Designing a minibinder against a beta/gamma crystallin

The surface covered by our binder belonged to a beta/gamma crystallin from Simplicispira metamorpha. It consisted mostly of beta strands, with exposed backbone, a patch of hydrophobic side chains and charged residues nearby.

Here is the target: MLGASAICLGFVSTISNAQTANPGTCEIYRDFDYKGASGNVVGNQQKGDAVIFTDQANAPADLVGFLSNKVGYRVFYDKSWNNSISSVKVAAGCTVELHGSLKMQQGSVMPFKSYTSDTPRFNAADNDKAQMVICRCK

And here is the 67-residue starting binder: SAELELQWNMPDGSSIDIYEIEDDGETKYLVVFKDKNGNILKVKKVDNVEDIDLGDLIEELEELISQ

The two are predicted to dock like this:
């Protein structure tokens, strides 16, 4: 006769890594797993921000004019970040665009990758490829 | 008041924070240099975003920290 049921309800820890939001921002990190130098790029406030990973003097004038004048982004410059992004955190409603070229195509720019959620480790195709980042939030 | 536009963090935890402000009806920018403990080292007002070069600001931050 099988008797005995020991029902032990353990505590289920629901500690999850919920997205740590800086609302309206995209966070870029130089190393995997949200480590290393980092930047918080604002994508709300009715405009997005772009960071071009060159010296200002070396950024293509047609690209800068497109981003700042036609689209209306705030444009910043830091050559030390070129080909360096390895992880991102993305606030709800935001998209971080990774651009692998500063050359405009057909009057516009196209990212090689866009993320809408936290990504702790870029795959090899995306890692260390961005030459510019744009943050867009709804 | 001031709206954060960019926060640029160095590996040592120091940072350059850039805010958009309205000054006399015009959009201007405050550049705030902070050490790794969050202490404000310097504040600059800049008239135009195109006058902001993060590479130059990083060099200035390094100089401020070395004092």
């Amino acid at each position: 006769m099988l008797g005995a049921s020991a029902i032990c309800l353990g505590f289920v820890s629901t500690i999850s890594n919920a997205q740590t939001a800086n609302p309206g921002t995209c966070e870029i990190y130089r190393d995997f797993d949200y480590k290393g130098a980092s930047g918080n790029v604002v994508g709300n406030q009715q405009k997005g921000d772009a960071v071009i990973f060159t010296d200002q003097a070396n950024a293509p004038a047609d690209l800068v004019g497109f981003l700042s004048n036609k689209v209306g982004y705030r444009v910043f410059y830091d050559k030390s970040w070129n080909n360096s992004i390895s992880s991102v955190k993305v606030a709800a409603g935001c998209t971080v665009e990774l651009h692998g070229s500063l050359k405009m195509q057909q009057g516009s720019v196209m990212p090689f990758k866009s993320y809408t959620s936290d990504t702790p480790r870029f795959n090899a195709a995306d890692n260390d490829k961005a030459q510019m980042v744009i943050c867009r939030c709804k | 008041s001031a709206e954060l536009e960019l926060q640029w963090n160095m590996p040592d935890g120091s940072s350059i924070d850039i805010y958009e402000i309205e000054d006399d009806g015009e959009t201007k920018y405050l550049v705030v240099f902070k050490d790794k403990n969050g202490n404000i080292l310097k504040v600059k007002k800049v008239d135009n975003v195109e006058d902001i070069d993060l590479g130059d600001l990083i060099e200035e931050l390094e100089e401020l920290i070395s004092q």

All structures and effects on binding described here were predicted by computation, and none was measured at the bench.

At the outset, the binder's first strand paired with the backbone of target S38 and N40. Binder L6, I18, V49 and I52 gathered around target F76, while binder L54 made a backbone hydrogen bond with target Y77. Each variant was built from the current lead and compared with it, beginning with this design.

We begin with E5K, in the binder's first strand, which ranked far lower. The glutamate had sat near the like charge of target D49, so lysine might have seemed a natural partner, yet the variant could not be placed reliably on the target. That pairing of charges did not explain the result.

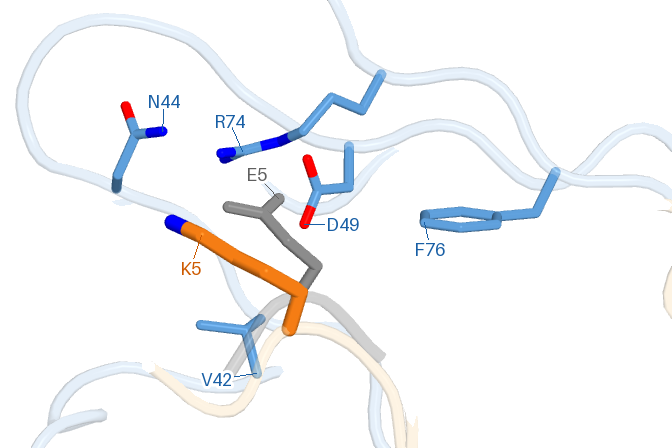
E5K beside target D49 and R74, with the old side chain in gray, the new one in orange and target residues in blue. Each close-up shows one of several predicted models, with close polar atoms joined by dashes; some don't hold up in repeat predictions, and the text doesn't count them.

E3T, earlier in the same strand, was predicted to be deleterious. The glutamate had only grazed target Q45, and the shorter threonine made no lasting contact. So small a change at the interface left the cause unclear.

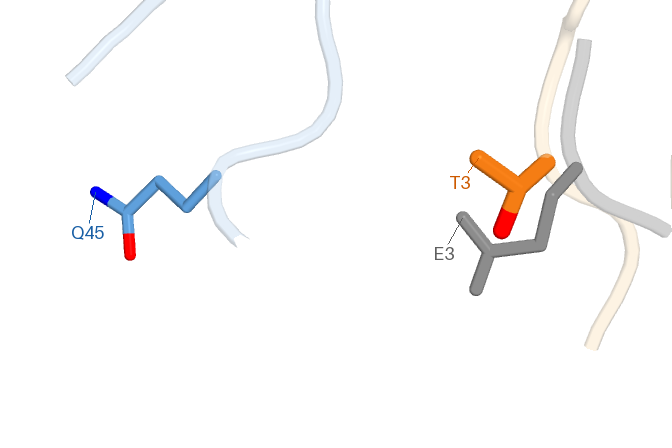
The E3T edit, shown with target Q45.

With L6Y, also in the first strand, predicted affinity was much lower. Leucine had nestled against target V41 and F76, whereas tyrosine gave no dependable binding arrangement. Its larger ring and polar hydroxyl probably fitted poorly between those hydrophobic neighbors.

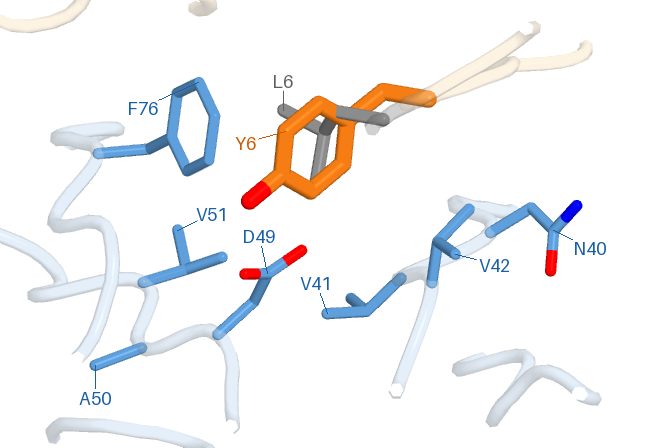
L6Y among target V41, V51 and F76.

I52R, in the loop before the binder's helix, ranked higher and became the current lead. Isoleucine had rested on target F76; arginine kept that contact, lay against Y77 too, and formed a backbone hydrogen bond with it. Binder D53 gained contacts with target Q56, and binder N9 with target S38, although the salt bridge from binder E20 to target R74 and the contact of binder V49 with F76 were lost. Binder E5 also ceased to lie near target D49. The benefit may have come from a better-seated loop, since the arginine formed no salt bridge.

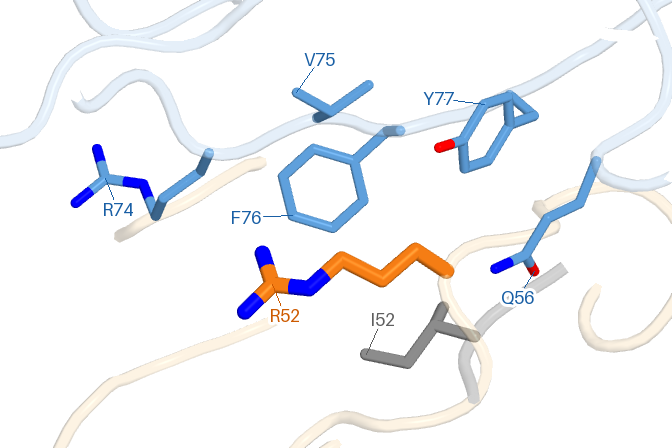
I52R with target Q56, F76 and Y77.

Back in the first strand, N9L was expected to reduce affinity sharply. Asparagine had held target S38 through both a backbone hydrogen bond and an additional hydrogen bond. With leucine, no convincing complex emerged, perhaps because a nonpolar side chain was a poor partner for that serine.

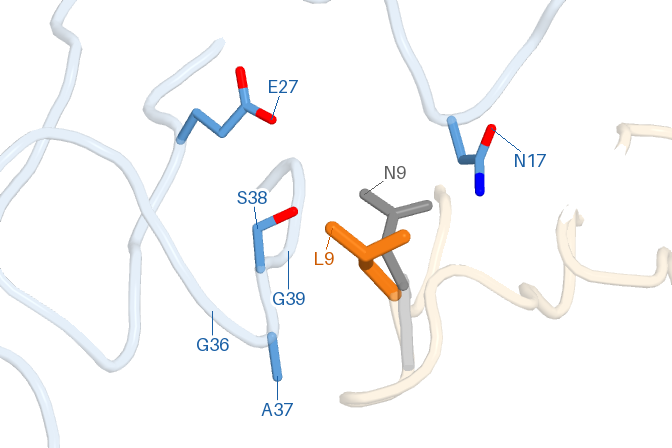
N9L laid onto the earlier design's pose, near target E27 and S38.

L4F, near the beginning of that strand, ranked lower. Leucine had just brushed target V42, and phenylalanine settled against it more fully. The added hydrophobic contact brought no net benefit, and the contacts did not reveal why.

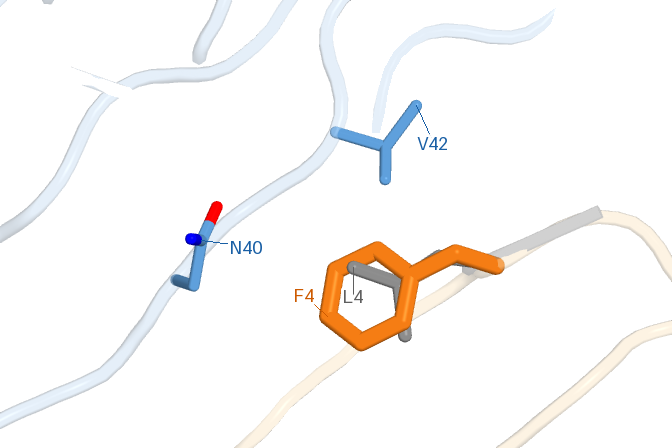
L4F alongside target N40 and V42.

Predicted affinity was also lower for L4I. Isoleucine skimmed target V42 much as leucine had. Elsewhere, binder E20 regained its salt bridge with target R74, but binder E5 again approached target D49 and binder N9 lost its packing against target S38. Both replacements for L4 may have subtly shifted how the strand sat.

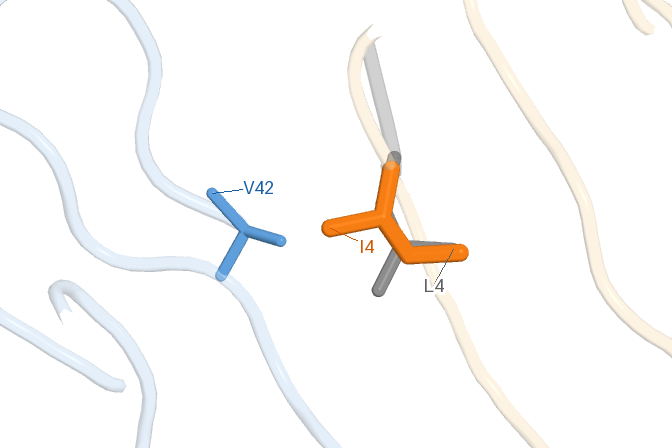
L4I next to target V42.

D53L, in the loop before the helix, was predicted to be strongly deleterious. Aspartate had lain against target D55 and Q56 and hydrogen-bonded to the Q56 backbone. A leucine side chain cannot make that bond, which may be why the binder's placement became uncertain.

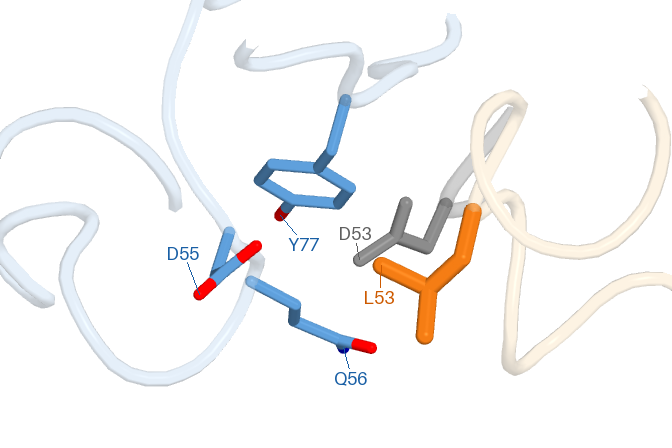
D53L with target D55, Q56 and Y77.

P11S, in the loop after the first strand, was expected to enhance affinity, and it joined I52R in the current lead. Proline had leaned on target A37, which serine scarcely reached. The contacts did not account for the gain, though a more flexible loop might have let the adjoining strand settle more comfortably.

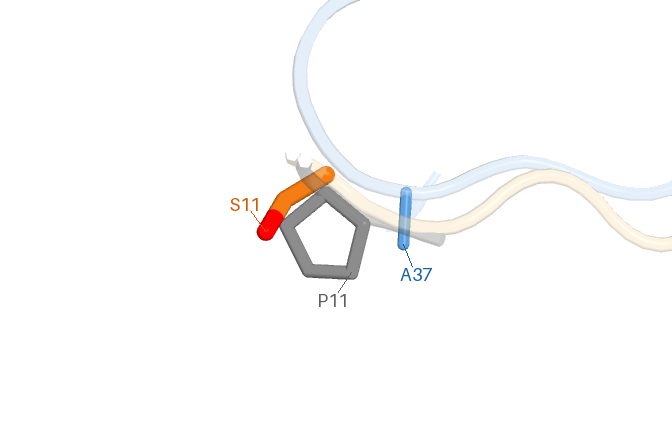
The P11S edit beside target A37.

R52I, which restored the original loop residue, ranked lower. In the current lead, arginine had stretched across target R74, V75 and F76 and made its backbone bond with Y77; isoleucine touched only F76. Binder V49 and E50 recovered their starting contacts, but binder D53 no longer nestled against target Q56. This supported the idea that arginine seated the loop better, and R52 stayed.

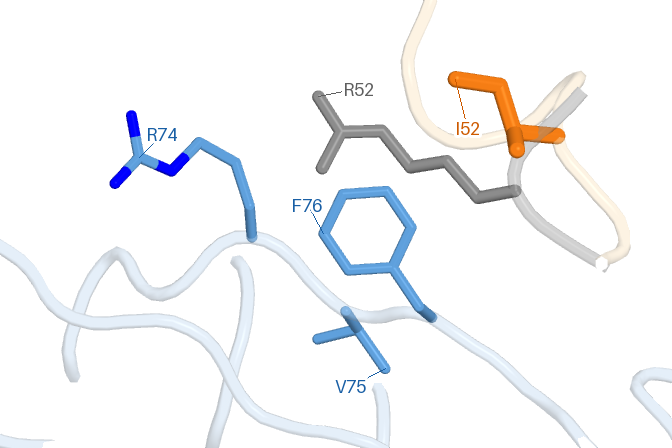
R52I against target R74, V75 and F76.

N9L, tried now with S11 present, again ranked far lower. Asparagine had still been hydrogen-bonded to target S38, and leucine once more left the binder without a well-defined position. Changing the nearby loop had evidently not made this site hospitable to leucine.

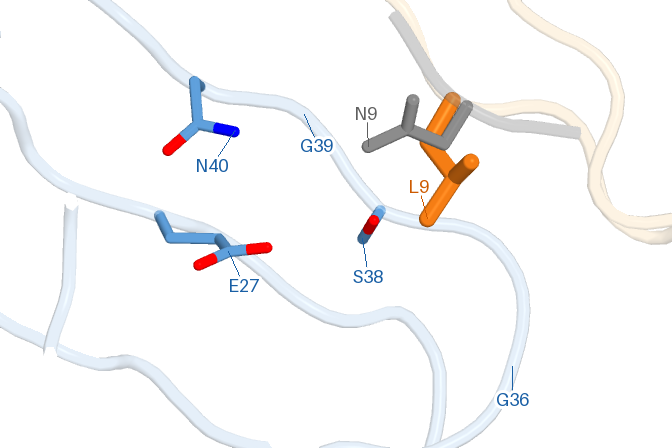
N9L superimposed on the earlier design's pose, with target S38, G39 and N40.

For W8G, in the first strand, predicted affinity was far lower. Tryptophan had fitted among target I28, G39, V51, D78 and W81 and formed a hydrogen bond with D78. Glycine yielded no trustworthy complex, presumably because it left that largely hydrophobic site empty and loosened the strand.

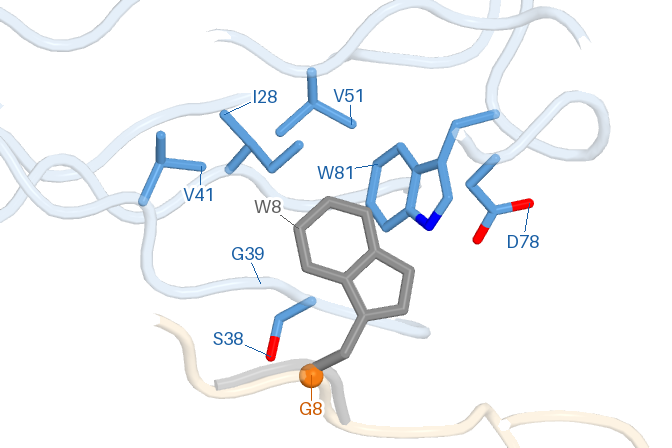
W8G laid onto the earlier design's pose, among target I28, V51, D78 and W81.

E5K, applied this time to the lead carrying P11S/I52R, was predicted to be highly deleterious. Here the glutamate had lain against target R74 and formed a salt bridge with it, so lysine put two positive charges together. Binder I18 also lost contact with target F76, and binder R52 with target R74 and V75, although binder V49 regained F76. Repulsion from R74 was a plausible cause, and might have affected the earlier E5K variant too.

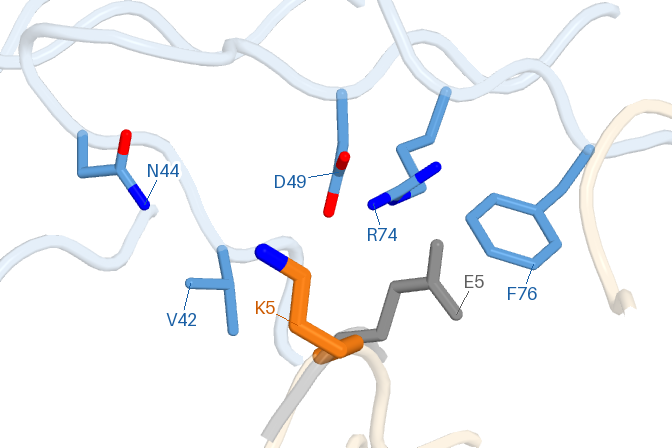
E5K with target D49, R74 and F76.

W8Q ranked far below the current lead. In principle, glutamine could donate a hydrogen bond to target D78 as tryptophan had, but no reliable bound arrangement appeared. A polar group apparently could not stand in for the broad ring lying against target I28, V51 and W81.

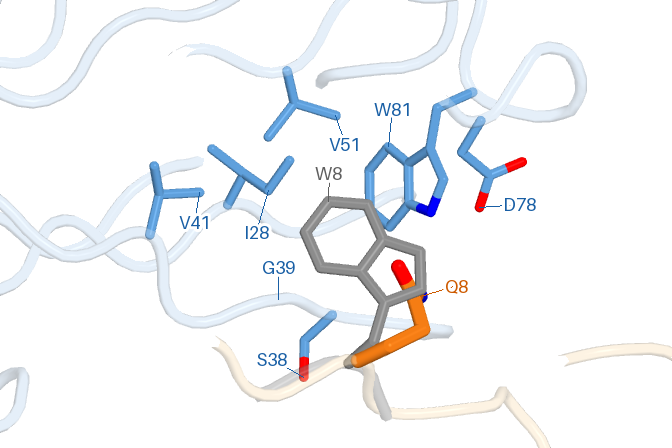
W8Q overlaid on the earlier design's pose, near target I28, D78 and W81.

E5V was predicted to be beneficial and was carried forward with P11S/I52R. Valine gave up the salt bridge to target R74 but still rested against that residue, and it reached F76 as well. Binder V49, E50 and D51 picked up contacts with target F76, R74 and Q56, respectively, while binder R52 lost those with R74 and V75. Valine suits beta strands, and it probably offered hydrophobic contact without being repelled by either D49 or R74 of the target.

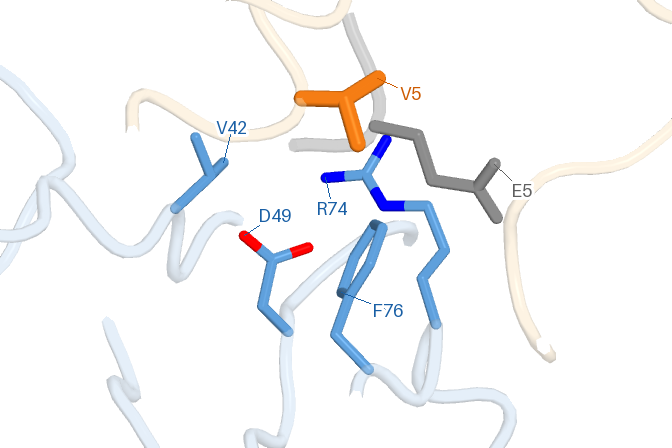
E5V among target V42, D49, R74 and F76.

L54K, in the binder's helix, was expected to reduce affinity greatly. Leucine had covered target F76, Y77 and D78 while its backbone bonded to Y77. With lysine, the binding geometry was left in doubt. The cost of burying a charge beside aromatic residues likely outweighed any attraction to D78.

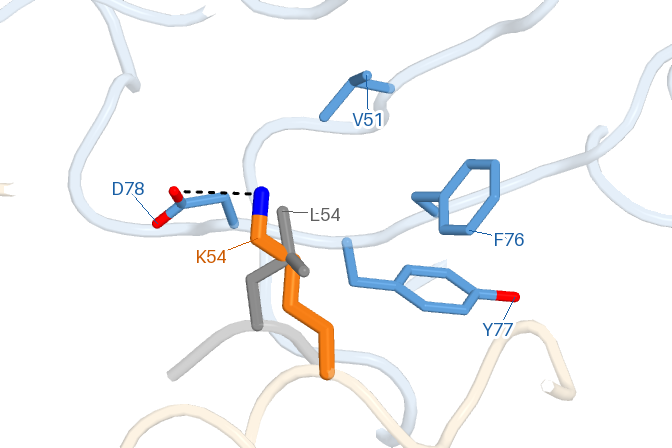
L54K beside target F76, Y77 and D78.

With N9G, predicted affinity was lower. Glycine preserved the backbone hydrogen bond to target S38 but lost asparagine's additional hydrogen bond and its packing there. Together with the leucine variants, this suggested that the polar side chain contributed something beyond strand pairing.

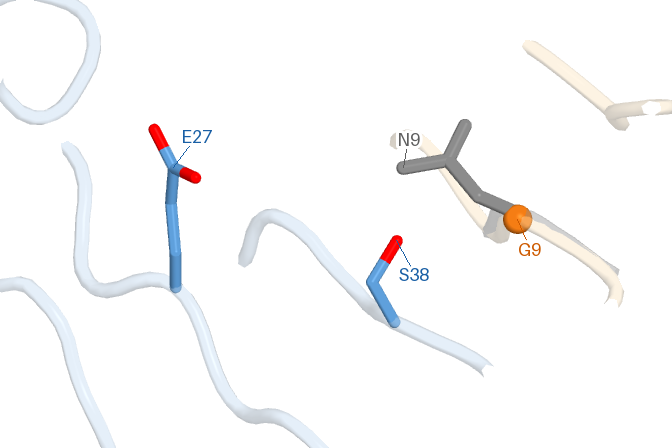
N9G with target E27 and S38.

W8F ranked much lower. Phenylalanine still met target I28, G39 and W81, but it lost V51 and D78, including the hydrogen bond. Contacts from binder L4 to target V42 and from binder E50 to target R74 also disappeared. Even an aromatic replacement fell short, suggesting that the site favored tryptophan's size and hydrogen-bond donor together.

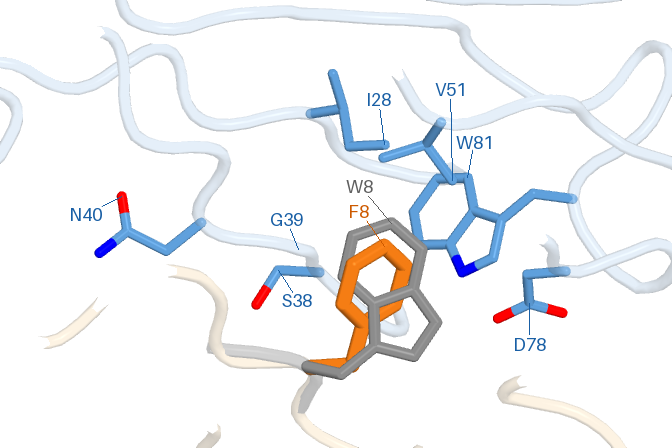
W8F surrounded by target I28, V51, D78 and W81.

The best design overall therefore carried E5V/P11S/I52R. It ranked far higher than the starting binder, and its interface was predicted with confidence.

Here is its sequence: SAELVLQWNMSDGSSIDIYEIEDDGETKYLVVFKDKNGNILKVKKVDNVEDRDLGDLIEELEELISQ

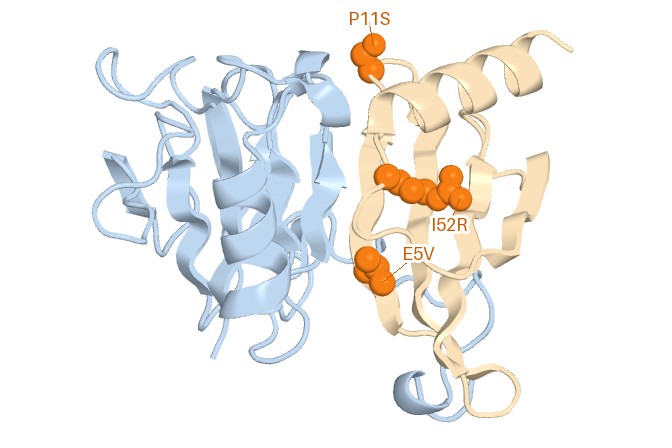
The whole final complex, with the target in pale blue, the binder in pale orange and the E5V/P11S/I52R side chains as orange spheres.

So what did this target want from a binder? The predictions favored a strand paired with target S38 and N40, carrying tryptophan at position 8 to fill the site around target I28, V51 and W81 and to bond with D78. On that strand they also favored asparagine at position 9 for target S38, leucine at 6 for V41 and F76, and a compact, uncharged valine at 5 for R74 and F76. Farther along the binder, they favored arginine over isoleucine at 52, apparently for the seating of its loop, a hydrogen-bonding aspartate at 53 for target Q56, and a hydrophobic leucine at 54 for F76 and Y77. Binder E3, L4 and S11 were preferred as well, for less evident reasons.

The predictions argued against lysine at binder positions 5 and 54, a bulky tyrosine at 6, smaller side chains at 8, and the loss of hydrogen-bonding side chains at 9 and 53. Added hydrophobic contact was rewarded beside target F76 with a small valine, but not at target V42 with a phenylalanine, so the fit of a side chain appeared to matter more than its bulk.